Designing a nanobody against a putative ethyl tert-butyl ether degradation protein

The target, a putative ethyl tert-butyl ether degradation protein from Xylariales: MSATPRTTISISYPQGTKFDMDYYLTKHMPLARAKWAQYGLKGCKVVQYGGADGAPYSVQSLLDFDSAEGWTRAVASPEAQDVMADVANFADKRPSMWVGGTVKEESC

The starting nanobody, numbered sequentially along its chain: QVQLVESGGGLVQAGGSLRLSCAASGFELVYSVFHWYRQAPGKEREWVAAIVTSIGLTHYADSVKGRFTISRDNAKNTVYLQMNSLKPEDTAVYYCNVFNFDRDGLFSQYWGQGTQVTVSA

Predicted starting complex, target first:
């Protein structure tokens, strides 16, 4: 329902990435929450795609920020260095990131 | 080859002004977040200001808010830090940093070599 300027950040790891999901879920995502909650990070969804379906990404995270300003403060912060440096601990390829305005979020 | 080159540092008396530049070359700027950091001798590097160059959205550390202004000239791939009402505690090496997301969204980060700002009492 919300028509507010909420912001969704998509973070996608290409197919073929050697990806440590346990580390990601138990170490990396808690690190990101701890560092970025102060900038309005409100939630995340982590998706793993099947390898046979042709999806270009094997793992995708959608981060929910309460504003675009929050996201820009998060990536502009010294805490972003800690989060970005941690990627090497669970993935052997760099992710792709896109910033989107959330047009609608609805429970059905 | 990606380069960030800072310039505009120097010696200035307290209350004075300087304008720093950070010129980027060697990569396409699609979605970029430029940051200014500073580091005084014996201290940890401190975040100062940031700008999202595509839309001009800016952020500042509390210690510089109202005195410093970050801006961009996208035609020149250059970001500026206008520093007014300078204080001796602003003395530091100032570094430019960029988070860049290319047309495929791929994240890269680069640092400049720094430019010295010295504010005398």
């Amino acid at each position: 329902m919300s028509a507010t300027p909420r912001t969704t950040i998509s973070i996608s790891y290409p197919q073929g990435t050697k990806f440590d999901m346990d580390y990601y879920l138990t170490k990396h995502m808690p690190l990101a929450r701890a560092k970025w909650a102060q900038y309005g990070l409100k939630g995340c969804k982590v998706v793993q795609y099947g390898g046979a379906d042709g999806a270009p990404y094997s793992v995708q995270s959608l981060l929910d920020f309460d504003s675009a300003e929050g996201w820009t403060r998060a990536v502009a912060s010294p805490e972003a260095q800690d989060v970005m440096a941690d990627v090497a601990n669970f993935a052997d390829k760099r992710p792709s990131m896109w910033v989107g305005g959330t047009v609608k979020e609805e429970s059905c | 080859q990606v380069q960030l080159v800072e310039s505009g540092g120097g010696l200035v008396q307290a209350g004075g002004s300087l304008r720093l530049s950070c010129a980027a070359s060697g990569f396409e700027l699609v979605y970029s977040v430029f940051h200014w950091y500073r580091q005084a001798p014996g201290k940890e590097r401190e975040w100062v200001a940031a700008i999202v160059t595509s839309i001009g959205l800016t952020h500042y550390a509390d210690s510089v808010k109202g005195r410093f202004t970050i801006s961009r000239d996208n035609a020149k791939n250059t970001v500026y830090l206008q520093m007014n009402s300078l204080k001796p505690e602003d003395t530091a090496v100032y570094y430019c940093n960029v988070f860049n997301f290319d047309r495929d969204g791929l994240f890269s980060q680069y640092w400049g070599q720094g430019t010295q700002v010295t504010v005398s009492a």

All structures and binding effects described here are predicted by computation, and none has been measured.

The first mutant changes the nanobody's tyrosine 31 to phenylalanine and glycine 105 to phenylalanine. Tyr31, in CDR1, rests against the target's Val99, while Gly105, in CDR3, makes a backbone-to-backbone hydrogen bond with the target's Met97. The mutant is predicted to bind more weakly than the starting design, and no reliable binding pose emerges. A large ring may crowd the paired backbones, though the effects of the two substitutions cannot be separated.

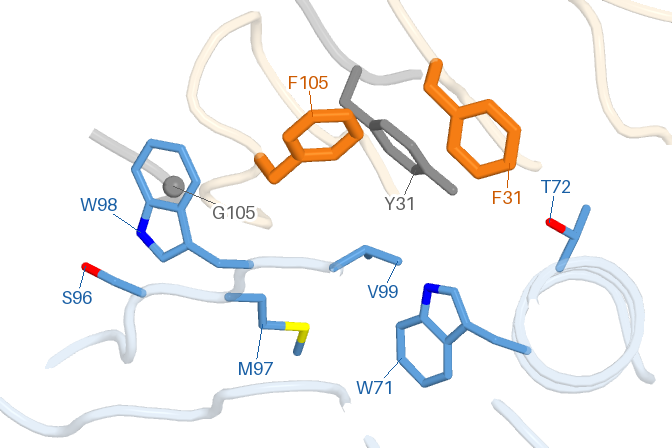
Tyrosine 31 to phenylalanine and glycine 105 to phenylalanine near target Met97 and Val99, with old side chains gray, new ones orange and target residues blue. Dashes in these pictures mark polar contacts in a single prediction; a bond that most other predictions lack is treated as absent in the text.

Next, phenylalanine 107 goes to leucine and serine 108 to lysine, both in CDR3. Phe107 packs against the target's Met84, and its backbone hydrogen-bonds to the target's Arg94, as does Ser108. Together the substitutions are predicted to impair binding, and the pose is uncertain. Leucine offers less packing surface, and lysine brings a positive charge near an arginine, so either could be responsible.

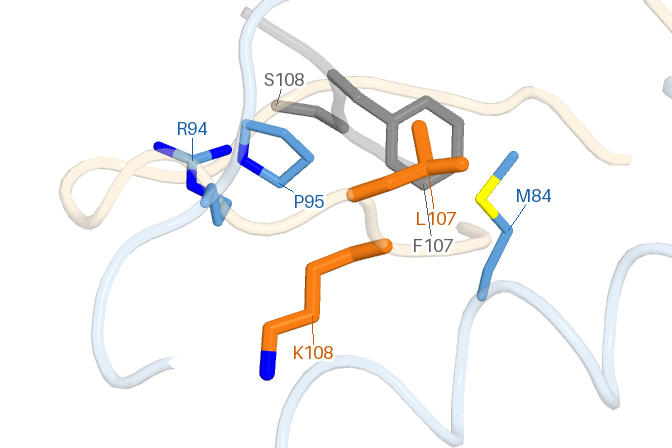
Phenylalanine 107 to leucine and serine 108 to lysine, laid onto the earlier pose beside target Met84 and Arg94.

Further along CDR3, Gln109 hydrogen-bonds to Gln81 on a target helix. With glutamine 109 changed to leucine, the modelled interface improves greatly. Leu109 packs against the target's Met84 and Ala85, while the nanobody's Phe107 gains contact with target Pro95 and loses its backbone bond to Arg94. Covering a nonpolar patch is probably worth more here than a hydrogen bond for which water can compete. This mutant becomes the best design so far, and Leu109 is carried forward.

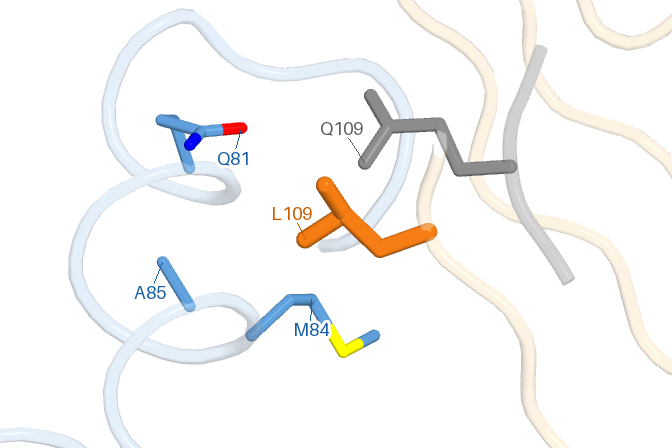
Glutamine 109 to leucine beside target Gln81, Met84 and Ala85.

On that background, histidine 35 goes to leucine and serine 108 to glutamine. His35, in CDR1, hydrogen-bonds to the backbone of target Val75 and lies against Ala76, while Ser108 bonds to target Arg94. Predicted binding is much weaker, with no dependable pose. A leucine side chain cannot hydrogen-bond, and glutamine may be too long to replace serine, but neither change is tested alone.

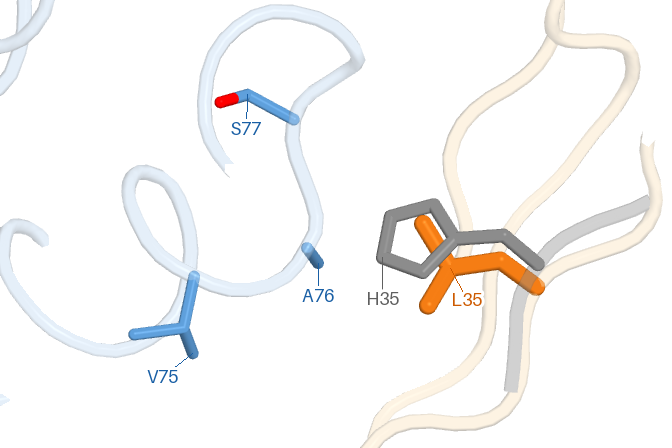
Histidine 35 to leucine beside target Val75 and Ala76.

Another mutant combines phenylalanine 99 to aspartate with leucine 106 to isoleucine. In CDR3, Phe99 lies on the target's Ala80, Gln81 and Met84, and Leu106 lies against its Arg94. The modelled interface deteriorates sharply, and the nanobody cannot be placed with confidence. Burying a charge in place of an aromatic ring is the likelier cause, although isoleucine may contribute.

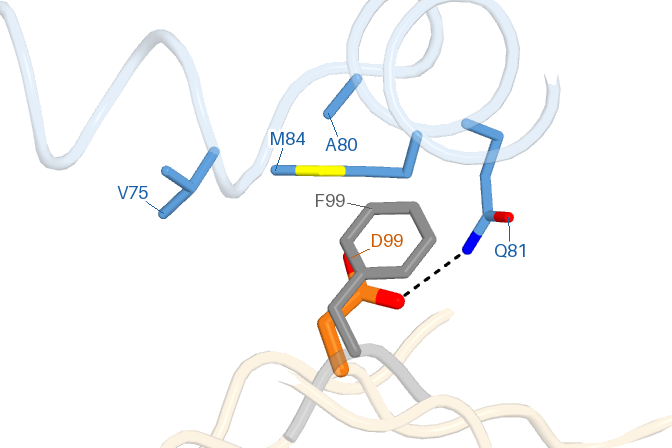
Phenylalanine 99 to aspartate among target Val75, Ala80, Gln81 and Met84.

Now glycine 105 goes to threonine and serine 108 to lysine. The original residues hydrogen-bond to the target's Met97 backbone and Arg94, respectively. This pair is predicted to impair binding severely, leaving the pose unresolved. Crowding at the backbone and charge repulsion are both plausible explanations.

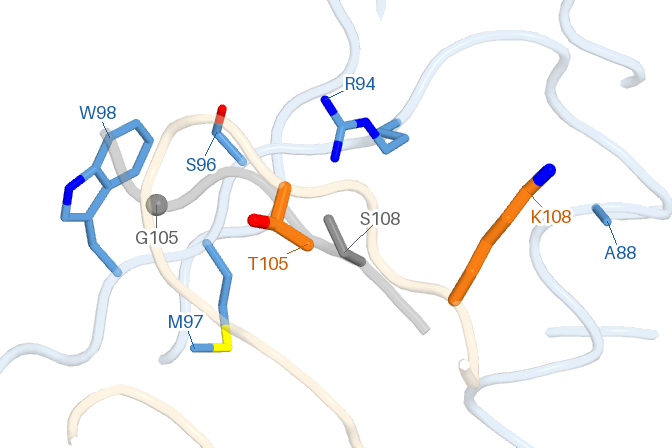
Glycine 105 to threonine and serine 108 to lysine, laid onto the earlier pose near target Arg94 and Met97.

Arginine 103 to glutamate reverses the charge of a CDR3 residue that has no steady contact with the target. The mutant is predicted to bind far more weakly. Glu103 makes no steady contact either, but the nanobody's Leu109 loses its packing against target Met84. The effect may be indirect, through loop shape or electrostatics, and the contacts do not settle which.

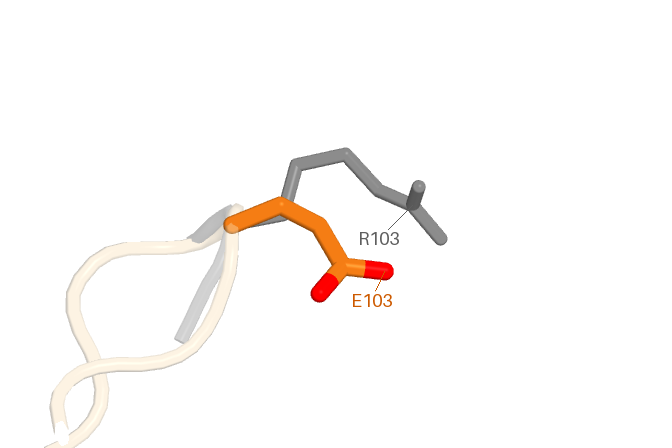
Arginine 103 to glutamate, with no target residue close enough to be drawn.

Glycine 105 to glutamine puts a long polar side chain on the residue that pairs with the target's Met97 backbone. The modelled interface deteriorates greatly. Gln105 lies against target Arg94, and the backbone bond is gone. The nanobody's His59, Phe107 and Leu109 also lose contact with target Arg73, Pro95 and Met84, respectively. Making room for a side chain here appears to unsettle much of the interface.

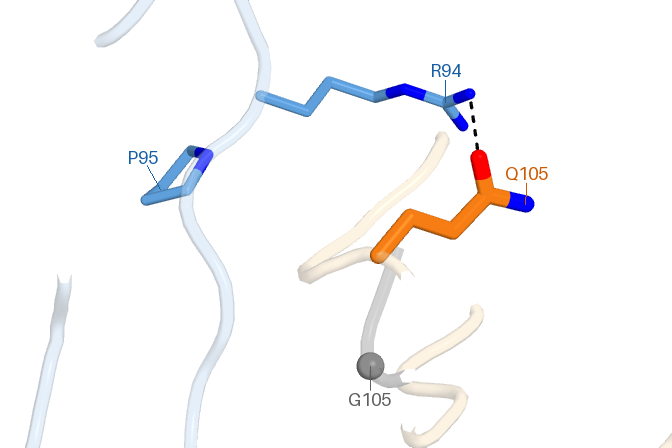
Glycine 105 to glutamine near target Arg94 and Pro95, with the old nanobody laid onto the new pose.

Phenylalanine 99 to asparagine replaces the ring that covers target Ala80, Gln81 and Met84 with a small, neutral amide. This is predicted to impair binding heavily, and no convincing pose is found. Since asparagine does this without a charge or a second substitution, the position probably needs nonpolar bulk, which aspartate also lacks.

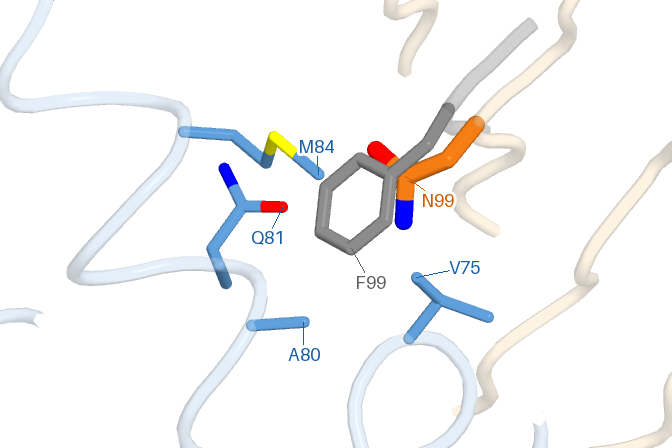
Phenylalanine 99 to asparagine among target Val75, Ala80, Gln81 and Met84.

Glycine 105 to threonine is then made alone, at the backbone contact with target Met97. The nanobody is predicted to bind much more weakly, again without a settled pose. Threonine is therefore sufficient for a large loss, and the earlier double mutant tells us little about lysine at position 108.

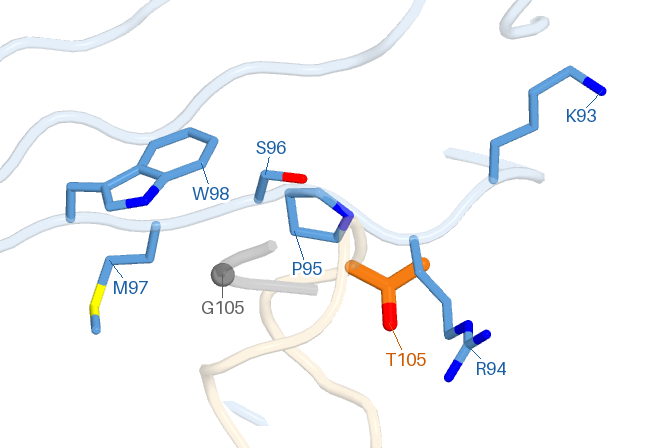
Glycine 105 to threonine, laid onto the earlier pose near target Ser96, Met97 and Trp98.

Phenylalanine 107 to tyrosine adds a hydroxyl to a ring that packs against target Met84 and Pro95. The backbone of Phe107 also hydrogen-bonds to that of Pro95. The modelled interface deteriorates markedly, and the pose shifts. Tyr107 touches target Met84, Pro95 and Met97, and its backbone bond moves to Arg94. Elsewhere, the nanobody's Tyr37 reaches target Ala76 and Pro78, and His35 reaches Thr72, but His35 loses its bond to Val75 and Val33 leaves Val75 and Ala76. The hydroxyl may fit poorly in these nonpolar surroundings, forcing a rearrangement that the new contacts do not repay.

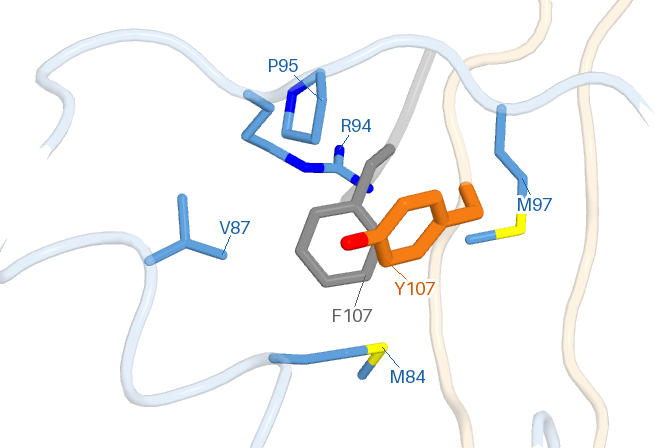
Phenylalanine 107 to tyrosine among target Met84, Val87, Pro95 and Met97.

Leucine 29 to isoleucine moves a side-chain branch in CDR1, at a position with no steady target contact. The mutant is predicted to bind far more tightly. Ile29 also stays clear of the target, yet CDR3 changes its contacts. The nanobody's Asn97 hydrogen-bonds to target Gln81, Phe101 packs against target Met84, and the Asp104 backbone bonds to target Trp98, while Phe99 loses contact with Gln81. Altered packing within the nanobody may reposition the loop, though the contacts do not show how. Ile29 joins Leu109 in the best design so far.

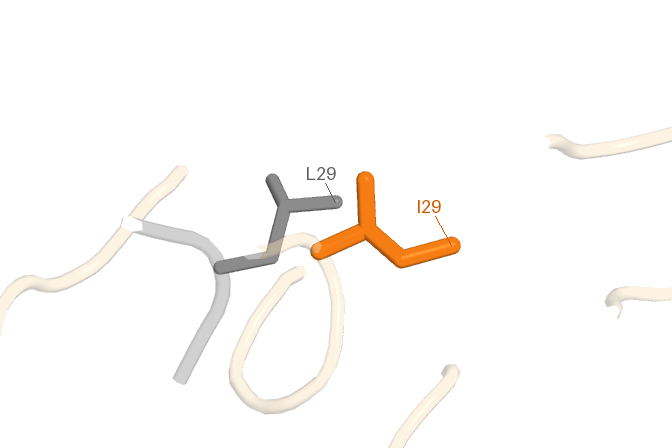
Leucine 29 to isoleucine, with no target residue close enough to be drawn.

In this new background, Arg103 just brushes the target's Trp98, and arginine 103 to glutamate is tried again. Predicted binding is much weaker. Glu103 brushes the same residue, and the nanobody's His59 loses contact with target Arg73. These small changes hardly explain the loss, but glutamate is now disfavored in two backgrounds, perhaps because it sits between the nanobody's own Asp102 and Asp104.

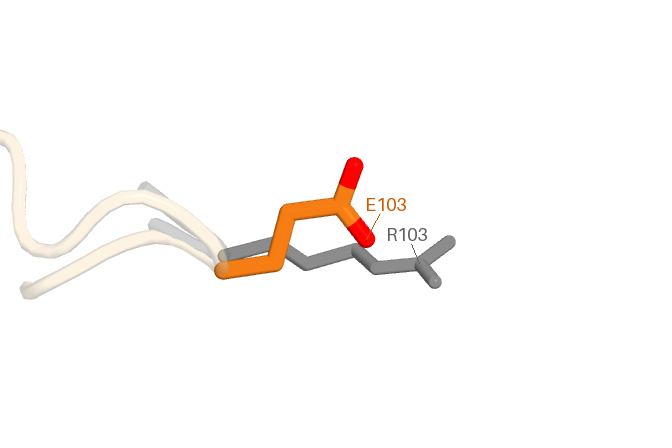
Arginine 103 to glutamate, with no target residue near enough to appear.

The next mutant pairs leucine 57 to histidine with glycine 105 to tyrosine. Leu57, in CDR2, only grazes target Thr72, and Gly105 keeps its backbone bond to target Met97. The modelled interface deteriorates severely, and no pose can be trusted. The other results at position 105 make tyrosine the main suspect, so histidine cannot be judged.

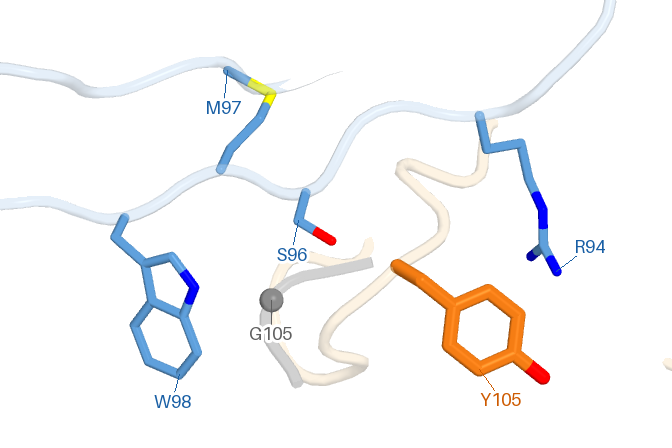
Glycine 105 to tyrosine, laid onto the earlier pose near target Arg94, Ser96, Met97 and Trp98.

Glycine 105 to alanine adds only a methyl group beside the backbone bond to target Met97. It is predicted to impair binding greatly, and the pose is again uncertain. The site probably has no room for a side chain, or requires backbone angles that only glycine adopts easily.

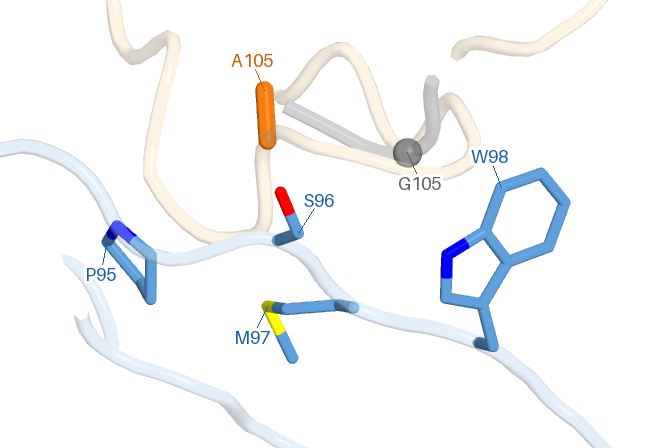
Glycine 105 to alanine, laid onto the earlier pose near target Pro95, Ser96, Met97 and Trp98.

Phenylalanine 34 to valine is combined with leucine 57 to tyrosine. Phe34, in CDR1, has no steady target contact, and Leu57 makes only glancing contact with target Thr72. This mutant is predicted to bind more tightly. Tyr57 packs against target Thr72 and Ala76, Val34 stays out of contact, and the nanobody's His59 loses target Arg73. The broad ring plausibly covers the helix better, but an internal effect of valine cannot be excluded. Both substitutions are kept in the best design so far.

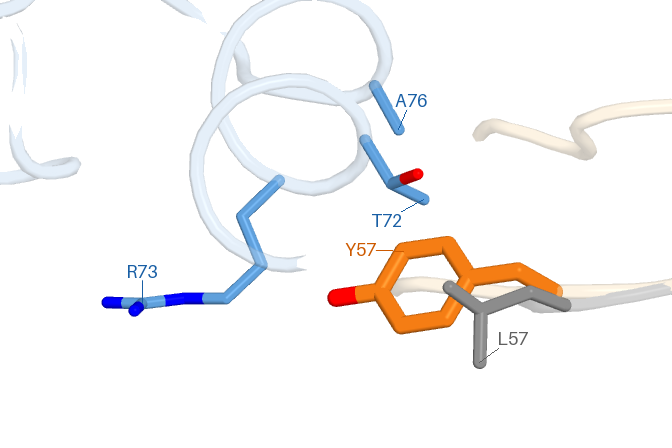
Leucine 57 to tyrosine beside target Thr72, Arg73 and Ala76.

Next, arginine 103 goes to serine and leucine 106 to threonine. Arg103 lightly touches target Trp98, and Leu106 packs against target Arg94. Predicted binding is essentially unchanged, and the pair is not adopted. Ser103 and Thr106 keep the same contacts. Unless their effects cancel, both positions accept a small polar residue, suggesting that glutamate's penalty at 103 comes from adding a negative charge more than from losing arginine.

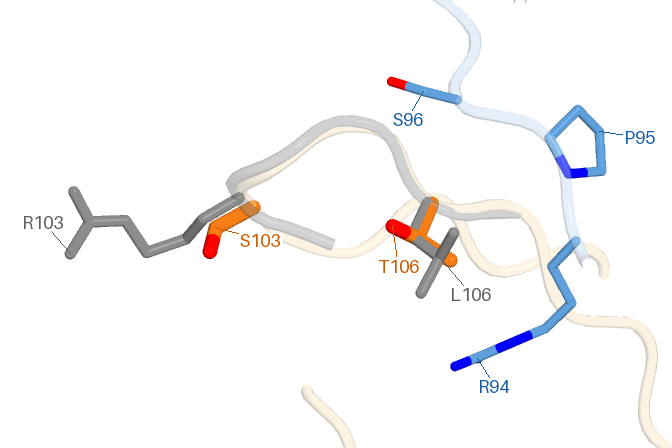
Arginine 103 to serine and leucine 106 to threonine near target Arg94, Pro95 and Ser96.

Phenylalanine 107 to lysine replaces a residue that now packs against target Met84, Pro95 and Met97 and bonds to the Pro95 backbone. The mutant is predicted to bind far more weakly. Lys107 merely grazes target Arg94. The nanobody's Tyr57 gains contact with target Arg73, but Asn97 loses its bond to target Gln81 and Gly105 its bond to target Met97. A flexible, charged side chain seems unable to fill the nonpolar site that holds the loop in place.

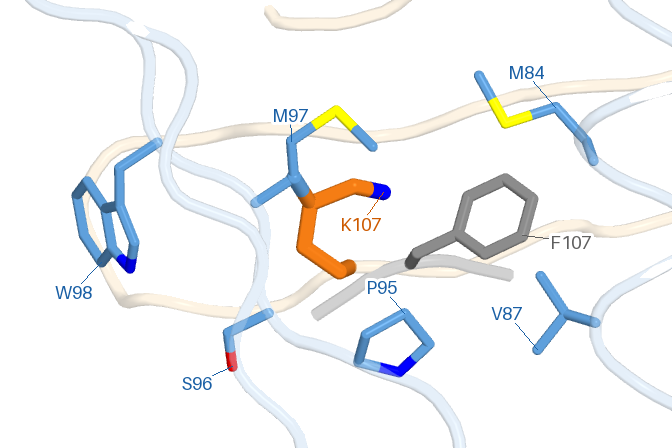
Phenylalanine 107 to lysine among target Met84, Val87, Pro95 and Met97.

The best design overall carries leucine 29 to isoleucine, phenylalanine 34 to valine, leucine 57 to tyrosine and glutamine 109 to leucine. It is predicted to bind far more tightly than the starting nanobody, with a confidently modelled interface.

Its sequence is: QVQLVESGGGLVQAGGSLRLSCAASGFEIVYSVVHWYRQAPGKEREWVAAIVTSIGYTHYADSVKGRFTISRDNAKNTVYLQMNSLKPEDTAVYYCNVFNFDRDGLFSLYWGQGTQVTVSA

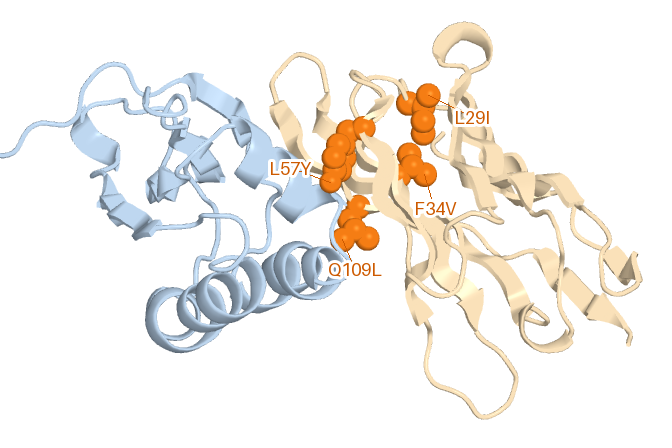
The whole final complex, with the target pale blue, the nanobody pale orange and side chains that differ from the start as orange spheres.

Against this target, the predictions favor a nonpolar cluster around its Met84, formed by the nanobody's Phe99, Phe101, Phe107 and Leu109. They also favor close backbone pairing, with the nanobody's Gly105 bonded to target Met97 and Phe107 to target Pro95. Around target Thr72, Val75 and Ala76, the preferred design packs Val33, Ala50 and Tyr57 and keeps the hydrogen bond from His35. Its Asn97 and Ser108 supply polar partners for target Gln81 and Arg94. Away from the interface, Ile29 is favored, while Val34 is supported only together with Tyr57.

The predictions argue against any side chain at nanobody position 105, a small polar or charged residue at 99, tyrosine or lysine at 107, and glutamate at 103, although small neutral residues appear acceptable at 103 and 106.